Engineer: A tryptophan near the C-terminus of our target, ammonia monooxygenase, sits among the CDR2 residues of a nanobody. The target sequence, possibly a single domain, is: MPKVNFCNNNKSLLFDCPGCKYPHKVNVEAFEDQPVWQYNGNADSPTISPSIRVKWDEGDDHRQCCCHSFVTDGKIQFLNDCTHALAGQTVELPDWSCL

The starting nanobody is: EVQLVESGGGVVQPGGSLRLSCAASGFTLSDYDMYWYRQAAGIERELIARIVEDAPPSYVDSVKGRFTISRDNSENTMYLQMNSLRAEDTGLYYCAKAGVLEPFYGKLDIWGQGTLVTVSS

The predicted pose of the binder on its target:
Amino acid sequence: MPKVNFCNNNKSLLFDCPGCKYPHKVNVEAFEDQPVWQYNGNADSPTISPSIRVKWDEGDDHRQCCCHSFVTDGKIQFLNDCTHALAGQTVELPDWSCL
Amino acid sequence: EVQLVESGGGVVQPGGSLRLSCAASGFTLSDYDMYWYRQAAGIERELIARIVEDAPPSYVDSVKGRFTISRDNSENTMYLQMNSLRAEDTGLYYCAKAGVLEPFYGKLDIWGQGTLVTVSS
Repeated sequence: MPKVNFCNNNKSLLFDCPGCKYPHKVNVEAFEDQPVWQYNGNADSPTISPSIRVKWDEGDDHRQCCCHSFVTDGKIQFLNDCTHALAGQTVELPDWSCL
Repeated sequence: EVQLVESGGGVVQPGGSLRLSCAASGFTLSDYDMYWYRQAAGIERELIARIVEDAPPSYVDSVKGRFTISRDNSENTMYLQMNSLRAEDTGLYYCAKAGVLEPFYGKLDIWGQGTLVTVSS
């Protein structure tokens, strides 16, 4: 079962982040001035490099949030600067089609 | 102003079908990731289905094979076709819109008011 899926005319990958409980998107082909990641081409056991860092503000008080991870062989390793409950942990990426 | 309005809920027998609609106004629905949630009494809202960009839809196991999410961009409306309904599907059904797509947006910023689905014999 695929853990990642192409989108944006195959220029990007989507995967579920179990820490954020929302999808992340990374570019694997040049698109505008955005960063580009390397992808091993294996949707069942994806490796995406380098690390993925997503930052956003949350709530009315604009709390700064971060999700920072490595995706290797179908697992996601969250770094300690994550602001969600899985900070510092490594877990399997979920299958895309399963919520 | 930006709005989502759910409709199509009602009372139906077990094994029956309903089609829910989520009409969007004030924004173009196809530009955003869209979600269906449901909430039974005394329980937290549960994500049950989503459409994210042009990737395949996703479903929670309890509805997979019975529910189908879709959207009609010409009507600016998202749908949830619910077949083989069970008593445990009873609840308020909400649609929700994610914020901007870049760089990551799973954050839901607009919710509808909900439409009630009651499955009873």

What holds them together?

Analyst: Every structure and binding effect here is computed, and nothing is measured. Numbered sequentially along each chain, that tryptophan is target W96, contacted by binder R50, V52, A55, P56 and S58. Binder R50 and E53 form salt bridges with target D16 and K25, respectively. In CDR3, F104 rests against target Y22, H24, V54 and W56.

Engineer: What does Y35I do? That CDR1 tyrosine has no lasting contact with the target.

Analyst: Predicted binding is reduced, and the mutant cannot be placed reliably on the target. The tyrosine may support the nanobody's own structure.

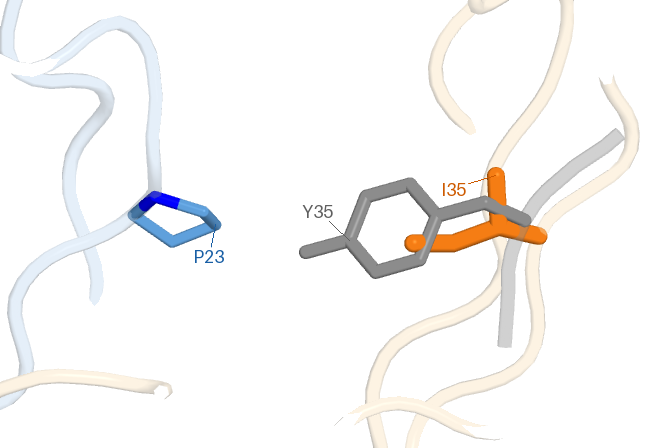
Y35I beside target P23, with the old side chain gray, the new one orange and the target blue. Throughout, dashed lines are the polar contacts of just the one model drawn; some don't hold up in repeat predictions, and the text doesn't count them.

Engineer: L101, in CDR3, also lacks a steady partner. What about L101Y?

Analyst: Predicted binding is essentially unchanged. The tyrosine finds no partner either, and the starting design remains our baseline.

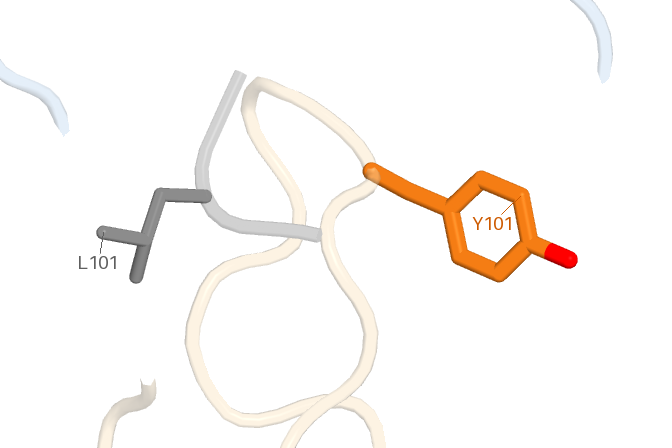
L101Y, with the old binder overlaid on the new pose and no target residue near enough to draw.

Engineer: And D33A, at a CDR1 aspartate that doesn't consistently touch the target?

Analyst: Predicted binding is greatly improved, so this mutant becomes the baseline. A33 makes no steady contact, but binder L101 now meets target W56, and binder Y105 lies against target P23 with a hydrogen bond between their backbones. Binder D54 and K64 lose hydrogen bonds to target N8 and S97. The effect seems indirect: removing the charge may let CDR3 settle onto the target.

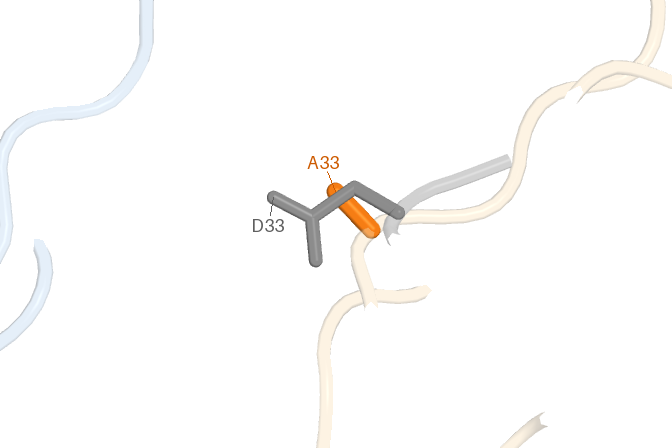
D33A, with no target residue near enough to draw.

Engineer: How about V52I/P103G? V52 in CDR2 touches target L14 and W96, while P103 in CDR3 grazes target K25.

Analyst: The model makes this mutant more likely to bind, and both mutations join the baseline. I52 keeps its partners and adds target P23, G103 forms a backbone hydrogen bond with target K25, and binder E53 gains one to target N8. Isoleucine probably fills more space, and glycine has the amide hydrogen that proline lacks, but their contributions can't be separated.

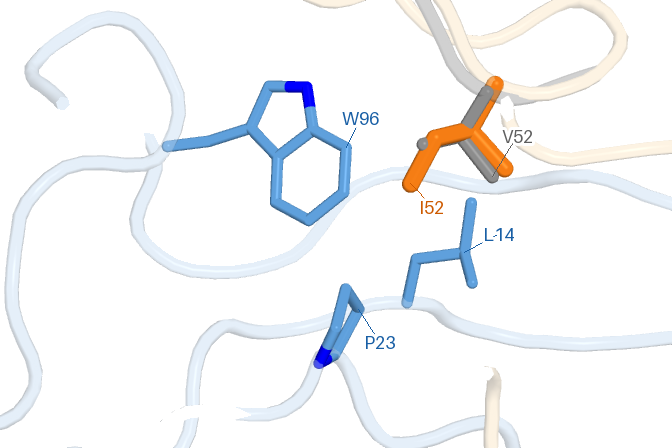
V52I with target L14, P23 and W96.

Engineer: G103E/F104L changes that glycine, bonded to target K25, and the ring touching target Y22, H24, V54 and W56. What happens?

Analyst: Predicted binding is reduced. E103 keeps the backbone bond and reaches target W37, L104 keeps the same neighbours, and binder K107 leaves target E58. Leucine may fill this largely aromatic patch less well, though either mutation could be responsible.

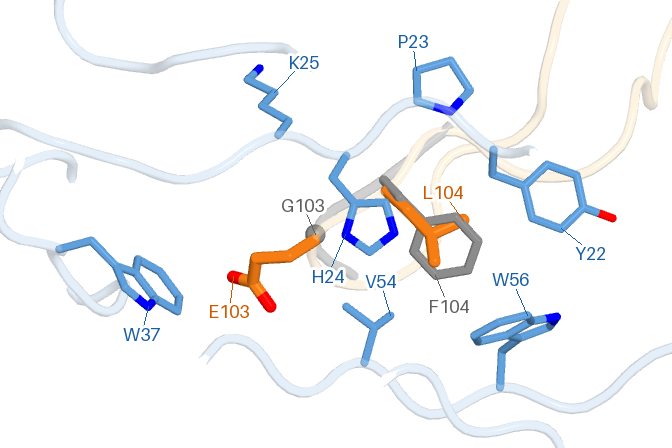
G103E/F104L with target Y22, P23, H24, K25, W37, V54 and W56.

Engineer: What about K107V, replacing the CDR3 lysine that lies against target E58?

Analyst: That mutant is less likely to bind, by the model. Valine touches target Y22 and E58, but a positive charge probably suits the acidic neighbour better.

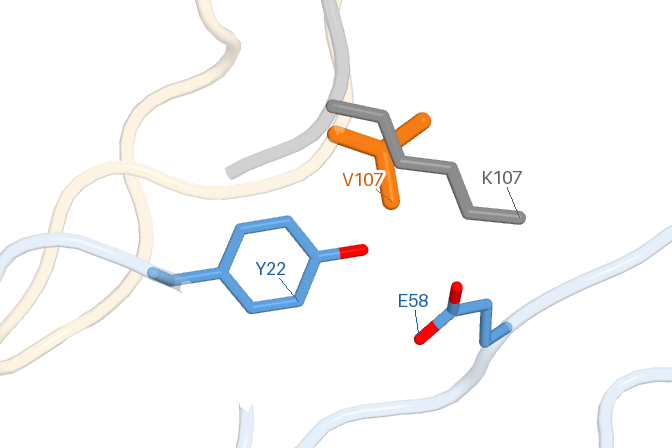
K107V with target Y22 and E58.

Engineer: And A55V/K107R? A55 in CDR2 rests on target W96, and K107 on target E58.

Analyst: Predicted binding is sharply reduced. V55 adds target N5 and L14, while R107 touches target Y22 instead of E58. Crowding at 55 or the lost acidic partner could explain it.

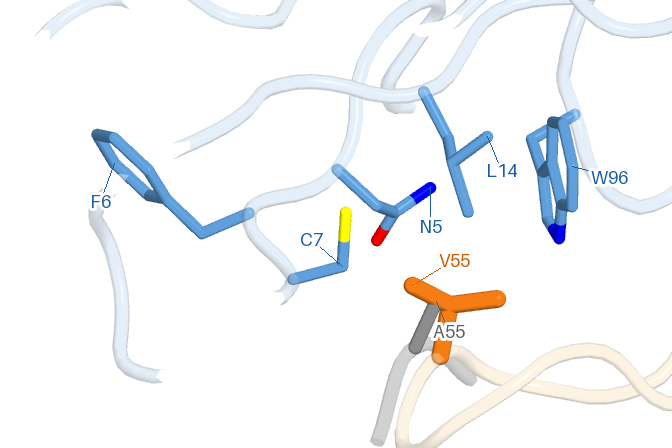
A55V with target N5, F6, C7, L14 and W96.

Engineer: What does A55Y/K107W do at those same positions, facing target W96 and E58?

Analyst: The model finds it far less likely to bind and gives no dependable arrangement of the complex. The rings may be too bulky, but neither can be blamed individually.

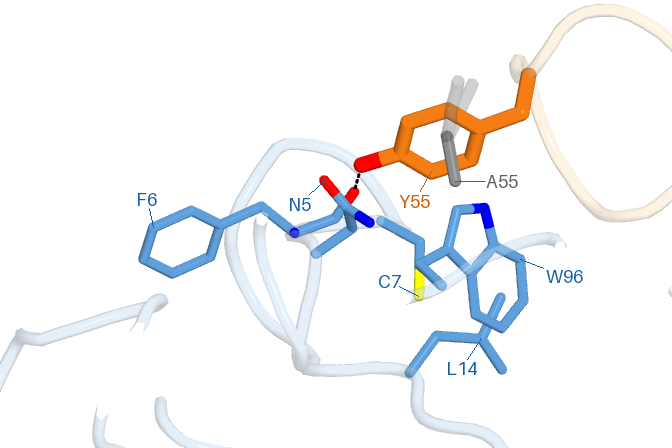
A55Y with target N5, F6, C7, L14 and W96.

Engineer: P57 in CDR2 only brushes target S97. How does P57I fare?

Analyst: There is a large reduction in predicted binding. I57 has no stable partner, binder A55 leaves target W96, and binder S58 and Y59 lose contacts with target S97, although binder D54 gains a hydrogen bond to target N9. Proline probably shapes the loop for its neighbours.

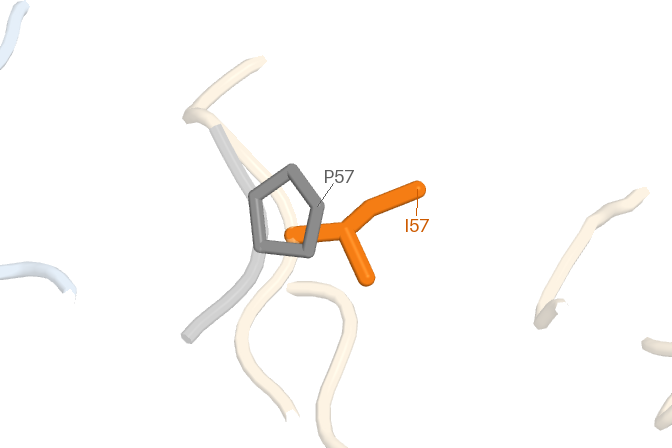
P57I, with no target residue close enough to show.

Engineer: And Y59I? That CDR2 tyrosine makes backbone hydrogen bonds with target S97 and L99.

Analyst: Predicted binding stays about the same, so the baseline keeps tyrosine. I59 only skims those residues, suggesting the bonds matter little.

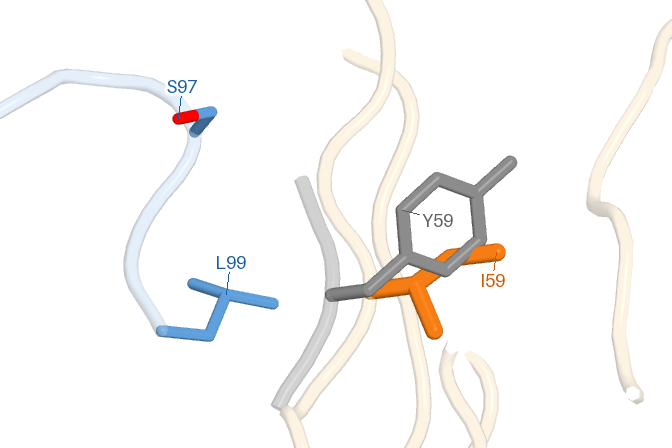
Y59I with target S97 and L99.

Engineer: What does L101Y do on this baseline, where the leucine touches target W56?

Analyst: Predicted binding is improved, and Y101 is carried forward. It also lies against target W56, plausibly offering a broader, aromatic surface. The same mutation is neutral in the starting design, so its value seems to depend on CDR3 already reaching that tryptophan.

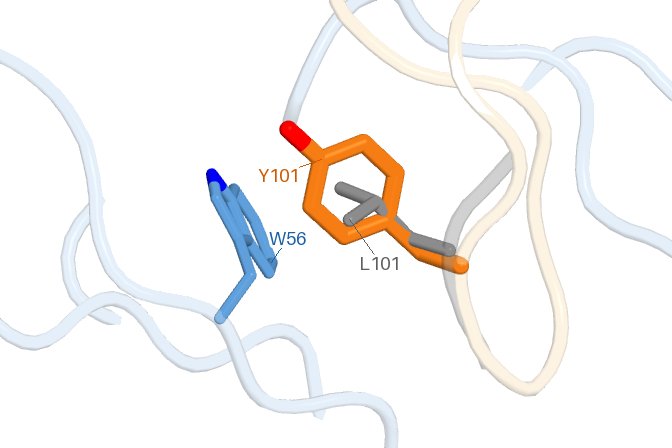
L101Y with target W56.

Engineer: What about R50Q in CDR2? The arginine pairs with target D16, hydrogen-bonds to the backbone of target W96, and touches both W96 and L99.

Analyst: By the model, binding becomes much less likely. Q50 retains only target L99, and binder A55 and K107 lose target W96 and E58. New hydrogen bonds from binder D54, S58 and K64 don't compensate. Arginine's charge and reach probably both matter.

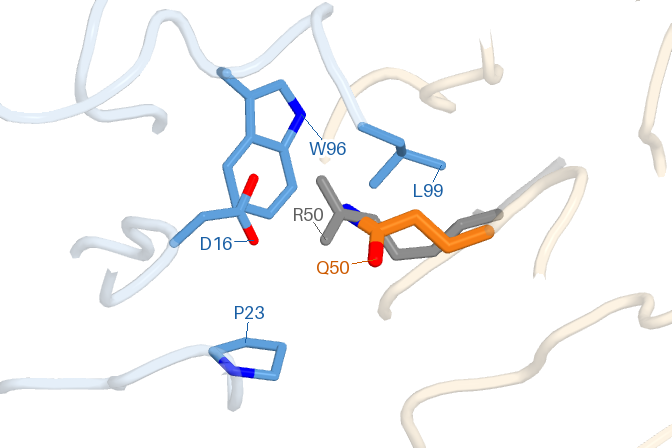
R50Q with target D16, P23, W96 and L99.

Engineer: How about G103D, at the glycine whose backbone pairs with target K25?

Analyst: Predicted binding is strongly reduced. The backbone bond survives, and binder D54 gains a hydrogen bond to target N9, so the contacts don't explain the loss. The loop may need a shape that glycine adopts more easily.

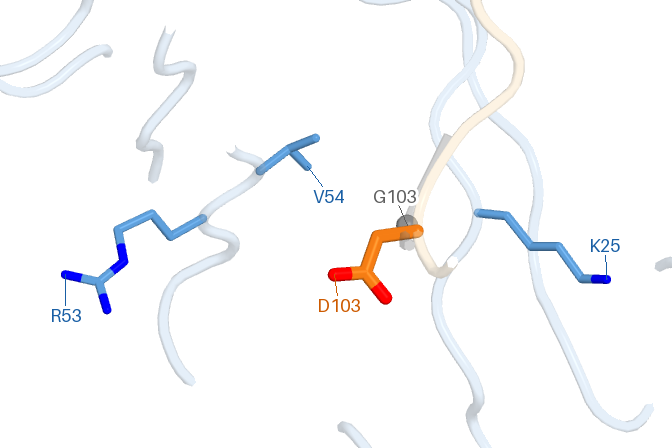
G103D with target K25, R53 and V54.

Engineer: And D54V/G103K? D54 in CDR2 touches target C7 and bonds to the backbone of target N8, while G103 bonds to target K25.

Analyst: This mutant is predicted to be far less likely to bind, and its placement is uncertain. Valine cannot make aspartate's side-chain hydrogen bond, and lysine might be repelled by target K25. Either could contribute.

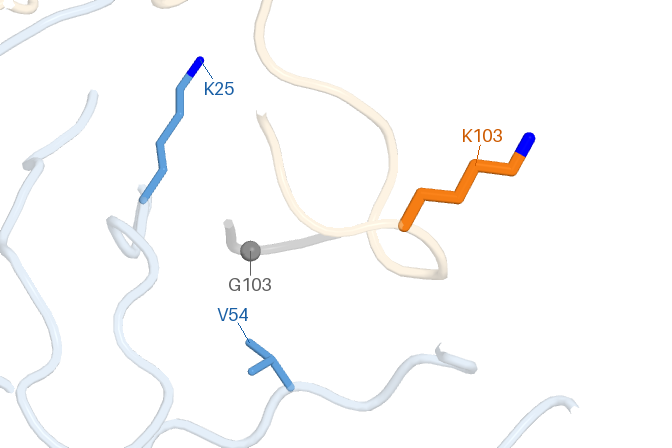
G103K overlaid on the baseline's pose, with target K25 and V54.

Engineer: What does G103Y do to that same backbone partner of target K25?

Analyst: It reduces predicted binding, although tyrosine keeps the bond and adds target P35 and W37. Mutants with acidic, basic or aromatic residues here all fall short, which suggests a preference for glycine's flexibility or small size.

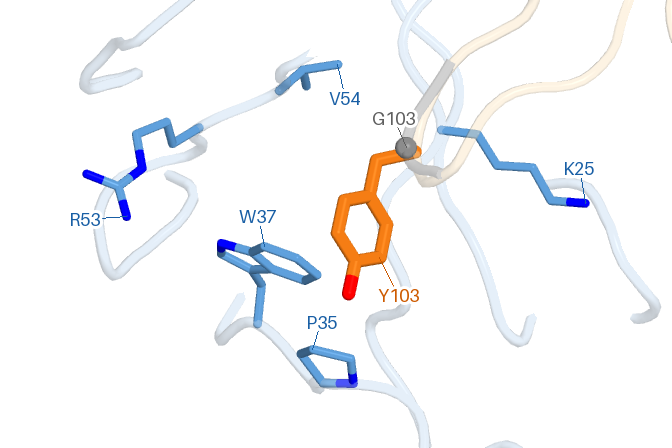
G103Y with target K25, P35, W37, R53 and V54.

Engineer: G106 in CDR3 lightly touches target Y22. What about G106L?

Analyst: Predicted binding is greatly reduced. Leucine meets target Y22 and W56, and binder D54 gains a bond to target N9, but binder G103 and Y105 lose their backbone bonds to target K25 and P23. The added bulk probably lifts CDR3 off that strand.

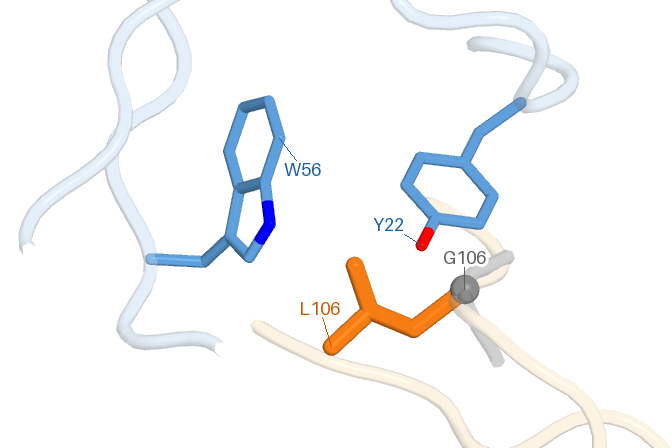
G106L with target Y22 and W56.

Engineer: Which design comes out best overall?

Analyst: D33A/V52I/L101Y/P103G, which has a confidently modelled interface and greatly improved predicted binding over the start. Its sequence is: EVQLVESGGGVVQPGGSLRLSCAASGFTLSDYAMYWYRQAAGIERELIARIIEDAPPSYVDSVKGRFTISRDNSENTMYLQMNSLRAEDTGLYYCAKAGVYEGFYGKLDIWGQGTLVTVSS

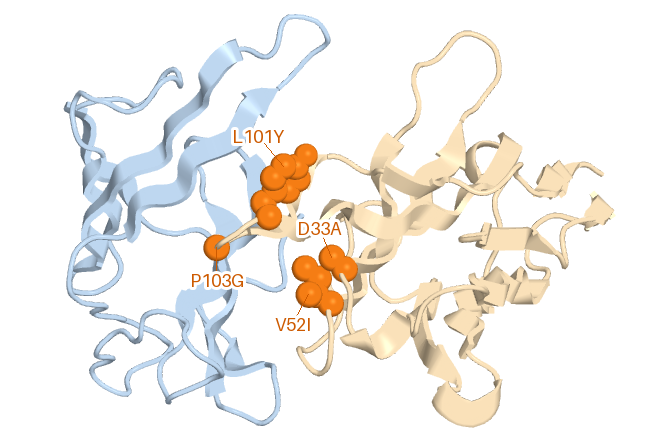
The whole final complex, with the target pale blue, the binder pale orange and side chains that differ from the start as orange spheres.

Engineer: So what does this target want from a binder?

Analyst: The predictions favor two contact regions. In CDR2, they favor R50 pairing with target D16, a hydrophobic residue at 52 against target L14 and W96, proline at 57, and probably a small residue at 55. In CDR3, they favor backbone bonds to target P23 and K25, glycines at 103 and 106, aromatic rings at 101 and probably 104 around target W56, and lysine at 107 beside target E58. Away from direct contact, they prefer alanine to aspartate at binder position 33. They argue against removing the binder's R50 charge or Y35 ring, and against enlarging those glycines, even when the larger side chain touches more of the target.